# Minibinder variants against a Mor domain protein

The target was the Mor transcription activator domain-containing protein from Desulfobacter.

Target sequence: MGHQHKCQDAKKHPGAQLNQALSQPIVQASSNDILTCASAHRLAKAHDCLPKQIGIQADLLELRIAQCQLGLFGYAPGKKKINPDAGITPELKNRIFDAQSDGKIDCKTCWKIATEFKISRINMGSVCERLEIRIKPCQLGVF

Starting binder sequence: GREDVVREARAFLQRQPGRRVSVNDLAAAIRRLMREHGVRRGWRSIIREMFSYAAANRIELVNN

All structures, and the effect of every change, were computed rather than measured.

Round 1. Glutamine in place of the binder's Asn24, in helix 2, scored below the starting design. Neither version could be placed reliably on the target, so no contacts explained the difference. The start remained the current lead.

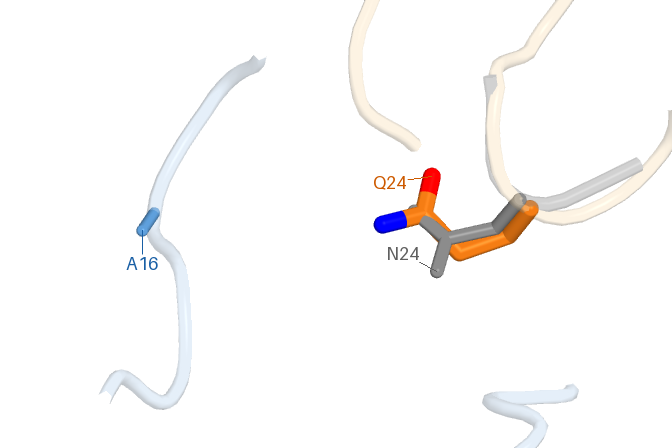
Glutamine in place of Asn24 near target Ala16, superimposed, with the old side chain gray, the new one orange and target residues blue. Only one of the repeated predictions is pictured each time, with dashes for its possible hydrogen bonds; only those that persist from model to model count as bonds in the text.

Round 2. Threonine in place of Arg44, in helix 3, scored above the start and became the current lead. The binder now had a well-defined position, with Thr44 hydrogen bonding to target Asp33 through both backbone and side chain. The shorter residue may have let the helix approach the target.

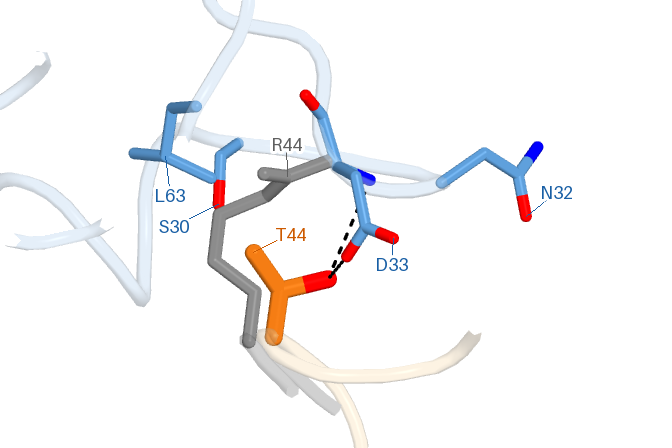
Threonine in place of Arg44, superimposed, near target Ser30, Asp33 and Leu63.

Round 3. With leucine in place of Trp43, in helix 3, the binder was predicted to bind more tightly, and the change was kept. Tryptophan had rested against target Leu61 and hydrogen bonded to its backbone. Leucine gave up that bond but touched both target Leu61 and Glu62. Binder Thr44 also reached target Val27, while binder Asn63 lost its packing against target Gln20. A less bulky hydrophobic group probably seated the helix better.

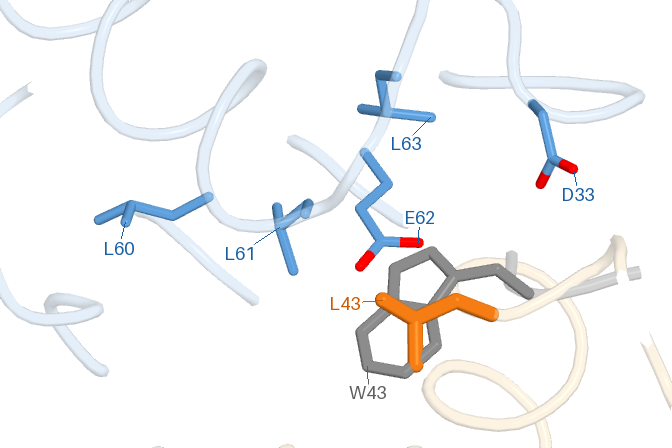
Leucine in place of Trp43, near target Leu61 and Glu62.

Round 4. Isoleucine in place of Thr44 scored level with the current lead and was not kept. Threonine had been touching target Val27 and Leu63 and hydrogen bonding to the backbone of target Leu61. Isoleucine traded that bond for packing against target Asp33 and Leu61, and hydrogen bonds from binder Gly42 and Arg48 were lost. Gains and losses apparently cancelled.

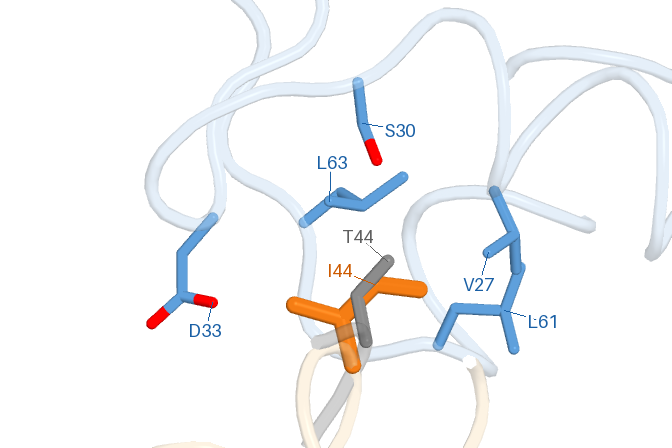
Isoleucine in place of Thr44, among target Val27, Asp33, Leu61 and Leu63.

Round 5. Leucine in place of Thr44 scored below the current lead. It touched target Val27, Asp33 and Leu63 and cost the same hydrogen bonds as isoleucine, but lacked the contact with target Leu61 that may have compensated for them.

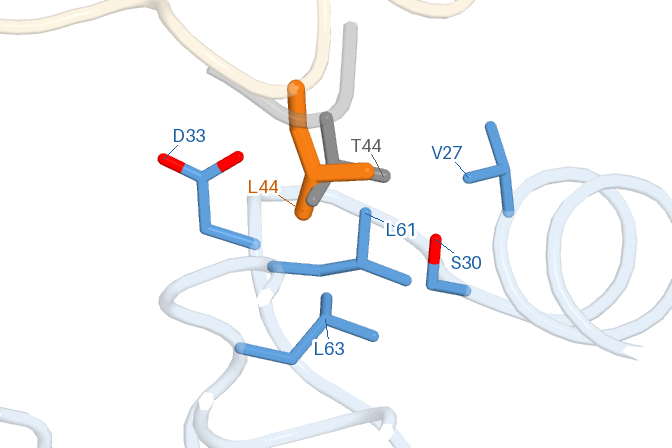
Leucine in place of Thr44, among target Val27, Asp33, Leu61 and Leu63.

Round 6. Asparagine in place of Arg41, in a loop, left predicted binding essentially unchanged, and arginine stayed. It had only grazed target Asp33, and asparagine made no lasting contact, suggesting that the positive charge contributed little.

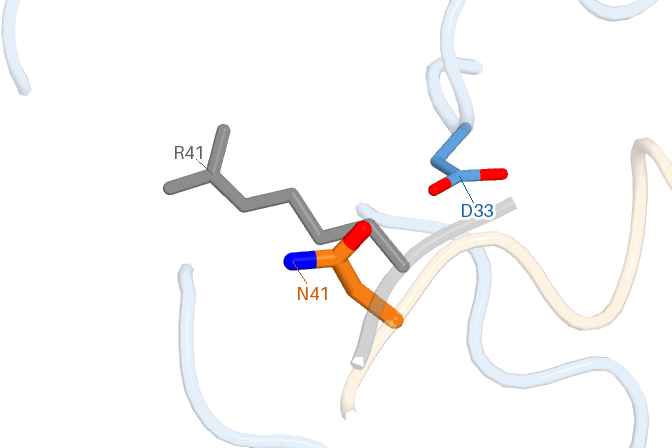
Asparagine in place of Arg41, near target Asp33.

Round 7. Alanine in place of Gly42, in the same loop, scored about even and was not adopted. Both residues hydrogen bonded to target Asp33 through the backbone, an interaction that needs no side chain.

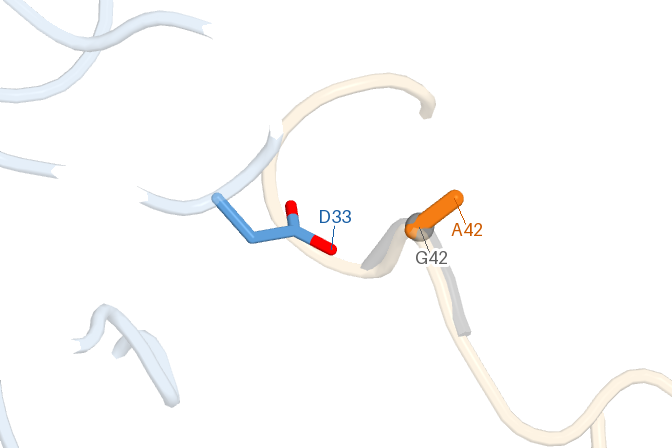
Alanine in place of Gly42, superimposed, beside target Asp33.

Round 8. Valine in place of Arg31, in helix 2, scored far below the current lead. Arginine had formed a salt bridge with target Glu62 and a hydrogen bond to the backbone of target Leu60. Valine's side chain can make neither, and the binder's placement became uncertain, suggesting that these bonds anchored it.

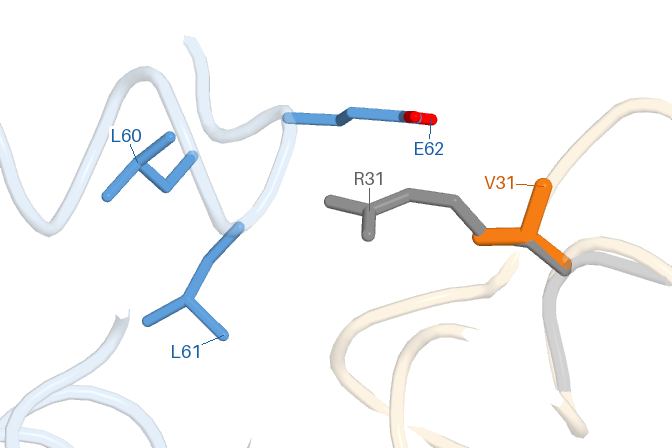
Valine in place of Arg31, superimposed, near target Leu60, Leu61 and Glu62.

Round 9. With asparagine in place of Arg31, the binder was predicted to bind far more weakly, and again no reliable complex emerged. Asparagine is polar but short and neutral, so the site probably needed arginine's reach, its charge or both.

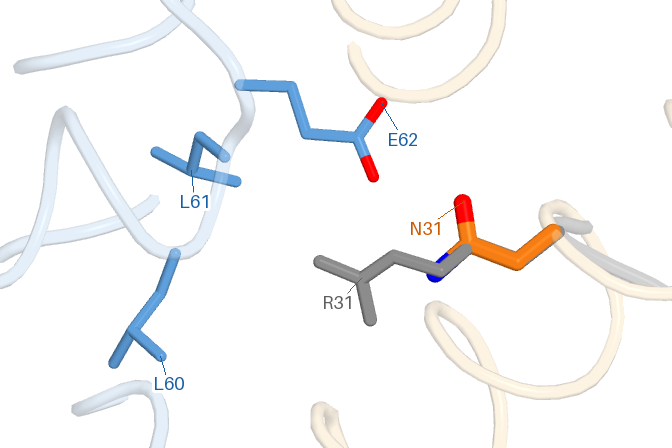
Asparagine in place of Arg31, superimposed, near target Leu60, Leu61 and Glu62.

Round 10. Tryptophan in place of the binder's Leu61, in strand 2, roughly tied with the current lead and was set aside. The ring lay against target Gln20, which leucine had only brushed, and binder Val23 gained contacts with target Gln20 and Ser23. Perhaps offsetting this, binder Asn63 lost its hydrogen bond to the Gln20 backbone, and binder Asn64 left target Gln17.

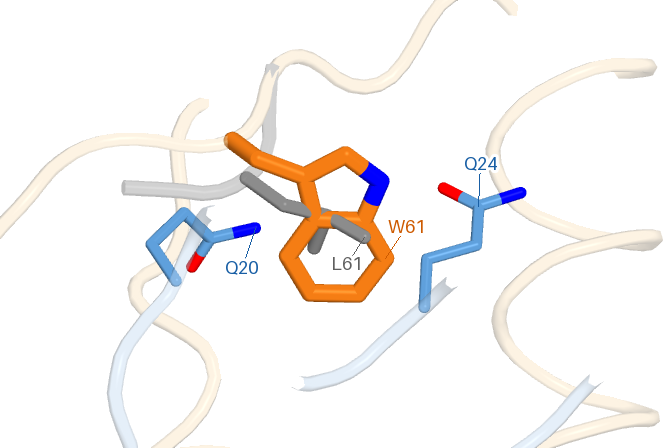
Tryptophan in place of binder Leu61, near target Gln20 and Gln24.

Round 11. Alanine in place of Arg48, in helix 3, weakened predicted binding. Arginine had lain along target Val27, hydrogen bonding to its backbone and to both the backbone and side chain of target Ser30. Alanine scarcely reached Val27, and the missing bonds likely explained the drop.

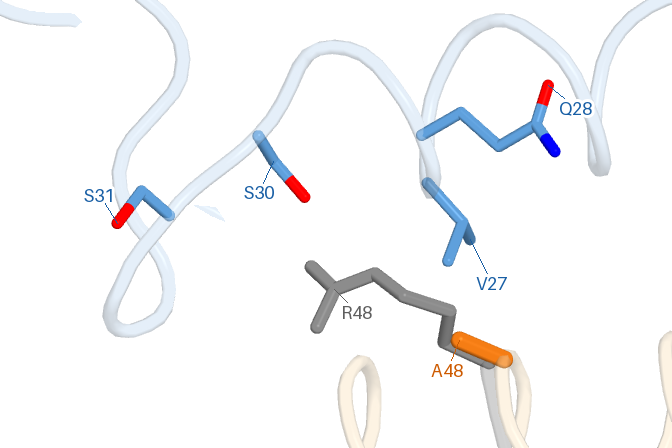
Alanine in place of Arg48, near target Val27, Gln28 and Ser30.

Round 12. Valine in place of Leu43 scored below the current lead. Packing against target Leu61 and Glu62 disappeared, although the backbones of binder Val43 and Thr44 gained hydrogen bonds to target Asp33. Taken with round 3, this suggested a site suited to something between valine and tryptophan in size.

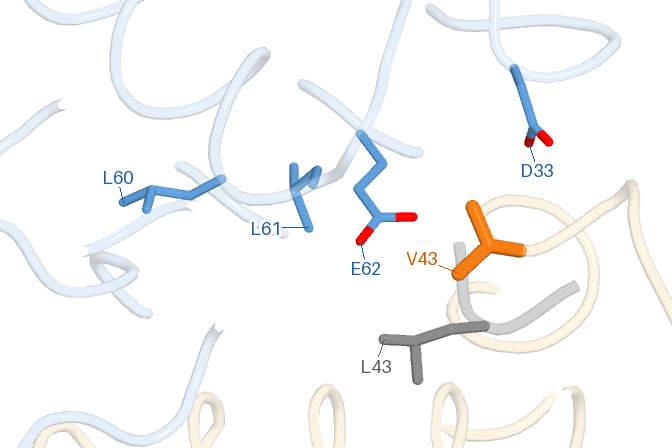
Valine in place of Leu43, near target Asp33, Leu61 and Glu62.

Round 13. Alanine in place of Thr44 scored far above the current lead and replaced it. Of threonine's contacts with target Val27, Leu61 and Leu63, alanine kept only the last. However, binder Arg48 gained packing against target Gln28, and binder Phe51 shifted from target Val27 to Gln20. The small methyl group may have let helix 3 settle into a better overall fit.

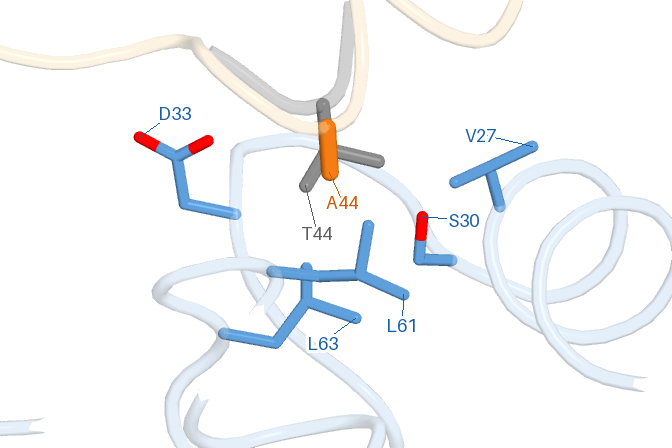
Alanine in place of Thr44, among target Val27, Leu61 and Leu63.

Round 14. Arginine in place of Phe51, in helix 3, gave a variant predicted to bind more weakly. The ring had rested on target Gln20 and Gln24. Arginine still touched Gln24 and hydrogen bonded to target Gln20 and Ser23, but binder Arg48 left target Gln28, and binder Arg41 came near the similarly charged target Arg64. Lost packing and repulsion may have outweighed the new bonds.

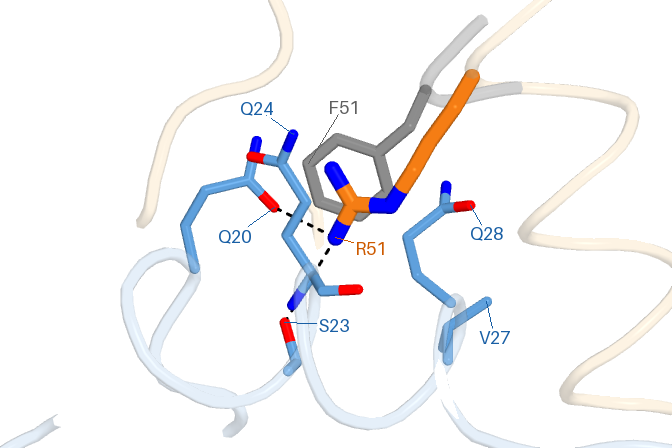
Arginine in place of Phe51, near target Gln20, Ser23 and Gln24.

Round 15. Isoleucine in place of Arg48 scored far below the current lead. It packed against target Ser23, Gln24 and Val27, but lost arginine's hydrogen bond to the Val27 backbone and its contact with target Gln28. Binder Asn24 and Phe51 also lost packing, against target Leu18 and Gln24 respectively. As in round 11, a long hydrogen bond donor seemed to be needed.

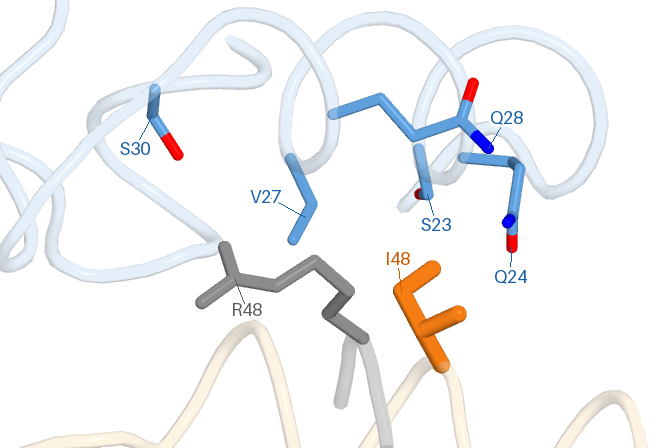
Isoleucine in place of Arg48, near target Ser23, Gln24, Val27 and Gln28.

Round 16. Glutamine in place of the binder's Val62, in strand 2, made no appreciable difference to predicted binding and was not retained. Both residues merely skimmed target Gln20, consistent with a peripheral position.

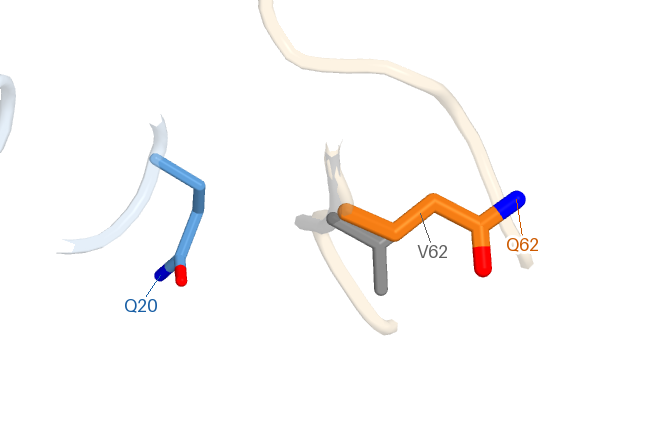
Glutamine in place of Val62, near target Gln20.

Round 17. With asparagine in place of Val23, in helix 2, predicted binding was far weaker. Valine had nestled against target Leu18 and Gln20. Asparagine kept the Gln20 contact and added a hydrogen bond to it, but lost Leu18. A polar amide was probably a poor partner for that hydrophobic side chain.

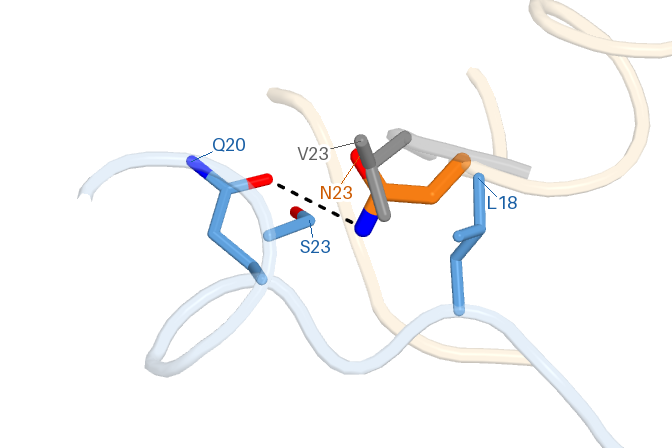
Asparagine in place of Val23, near target Leu18, Gln20 and Ser23.

Round 18. Methionine in place of Ile47, in helix 3, scored on a par with the current lead, which stood. Isoleucine had lightly touched target Val27 and Leu61. The longer methionine met Leu61 more fully, with no evident benefit.

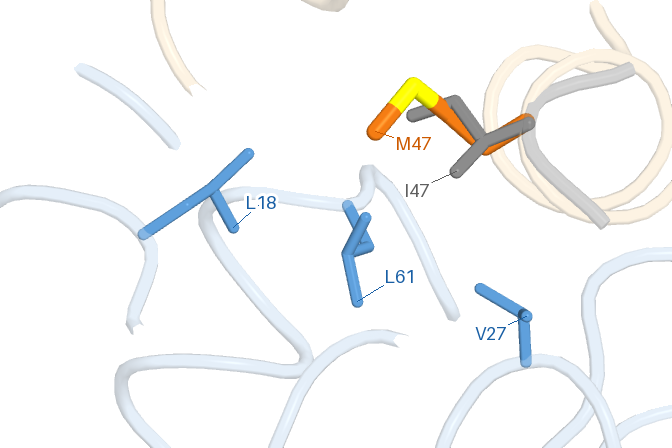
Methionine in place of Ile47, near target Leu18, Val27 and Leu61.

Round 19. Tyrosine in place of Val23 scored far below the current lead. It kept valine's contacts with target Leu18 and Gln20 and added packing and a hydrogen bond with target Ser23. These contacts did not explain the drop, though the large ring may have crowded the site.

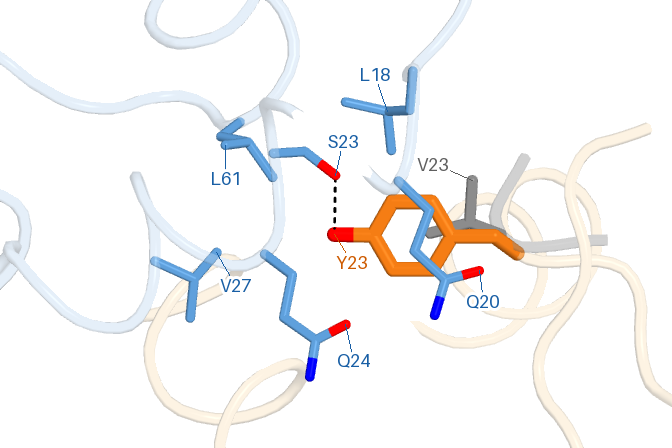
Tyrosine in place of Val23, near target Leu18, Gln20 and Ser23.

The best design came from round 13 and scored far above the start, with a confidently modelled interface. It carried leucine in place of Trp43 and alanine in place of Arg44.

Final binder sequence: GREDVVREARAFLQRQPGRRVSVNDLAAAIRRLMREHGVRRGLASIIREMFSYAAANRIELVNN

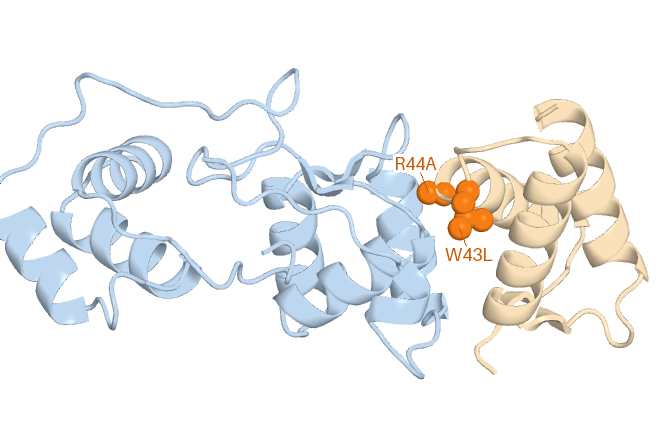
The final complex, with the target pale blue, the binder pale orange and the changed side chains, Leu43 and Ala44, as orange spheres.

Against this target, the predictions favored two arginine anchors on the binder: Arg31, bonding to target Glu62 and the Leu60 backbone, and Arg48, lying along target Val27 and Gln28 and bonding to the Val27 backbone. They also favored closely sized nonpolar side chains: compact Val23 against target Leu18 and Gln20, medium Leu43 against target Leu61 and Glu62, tiny Ala44 against target Leu63, and aromatic Phe51 across target Gln20 and Gln24. Binder Asn24, Gly42 and Asn63 added hydrogen bonds to target Leu18, Asp33 and Gln20, respectively. Binder positions 41, 42, 47, 61 and 62 each tolerated the one change tried.

The predictions disfavored short, neutral replacements for either arginine, a polar or bulky residue at binder position 23, tryptophan or valine at 43, larger residues than alanine at 44, and arginine at 51. Extra contacts at a single position were a poor guide to predicted binding, which seemed to depend more on how the whole interface fitted.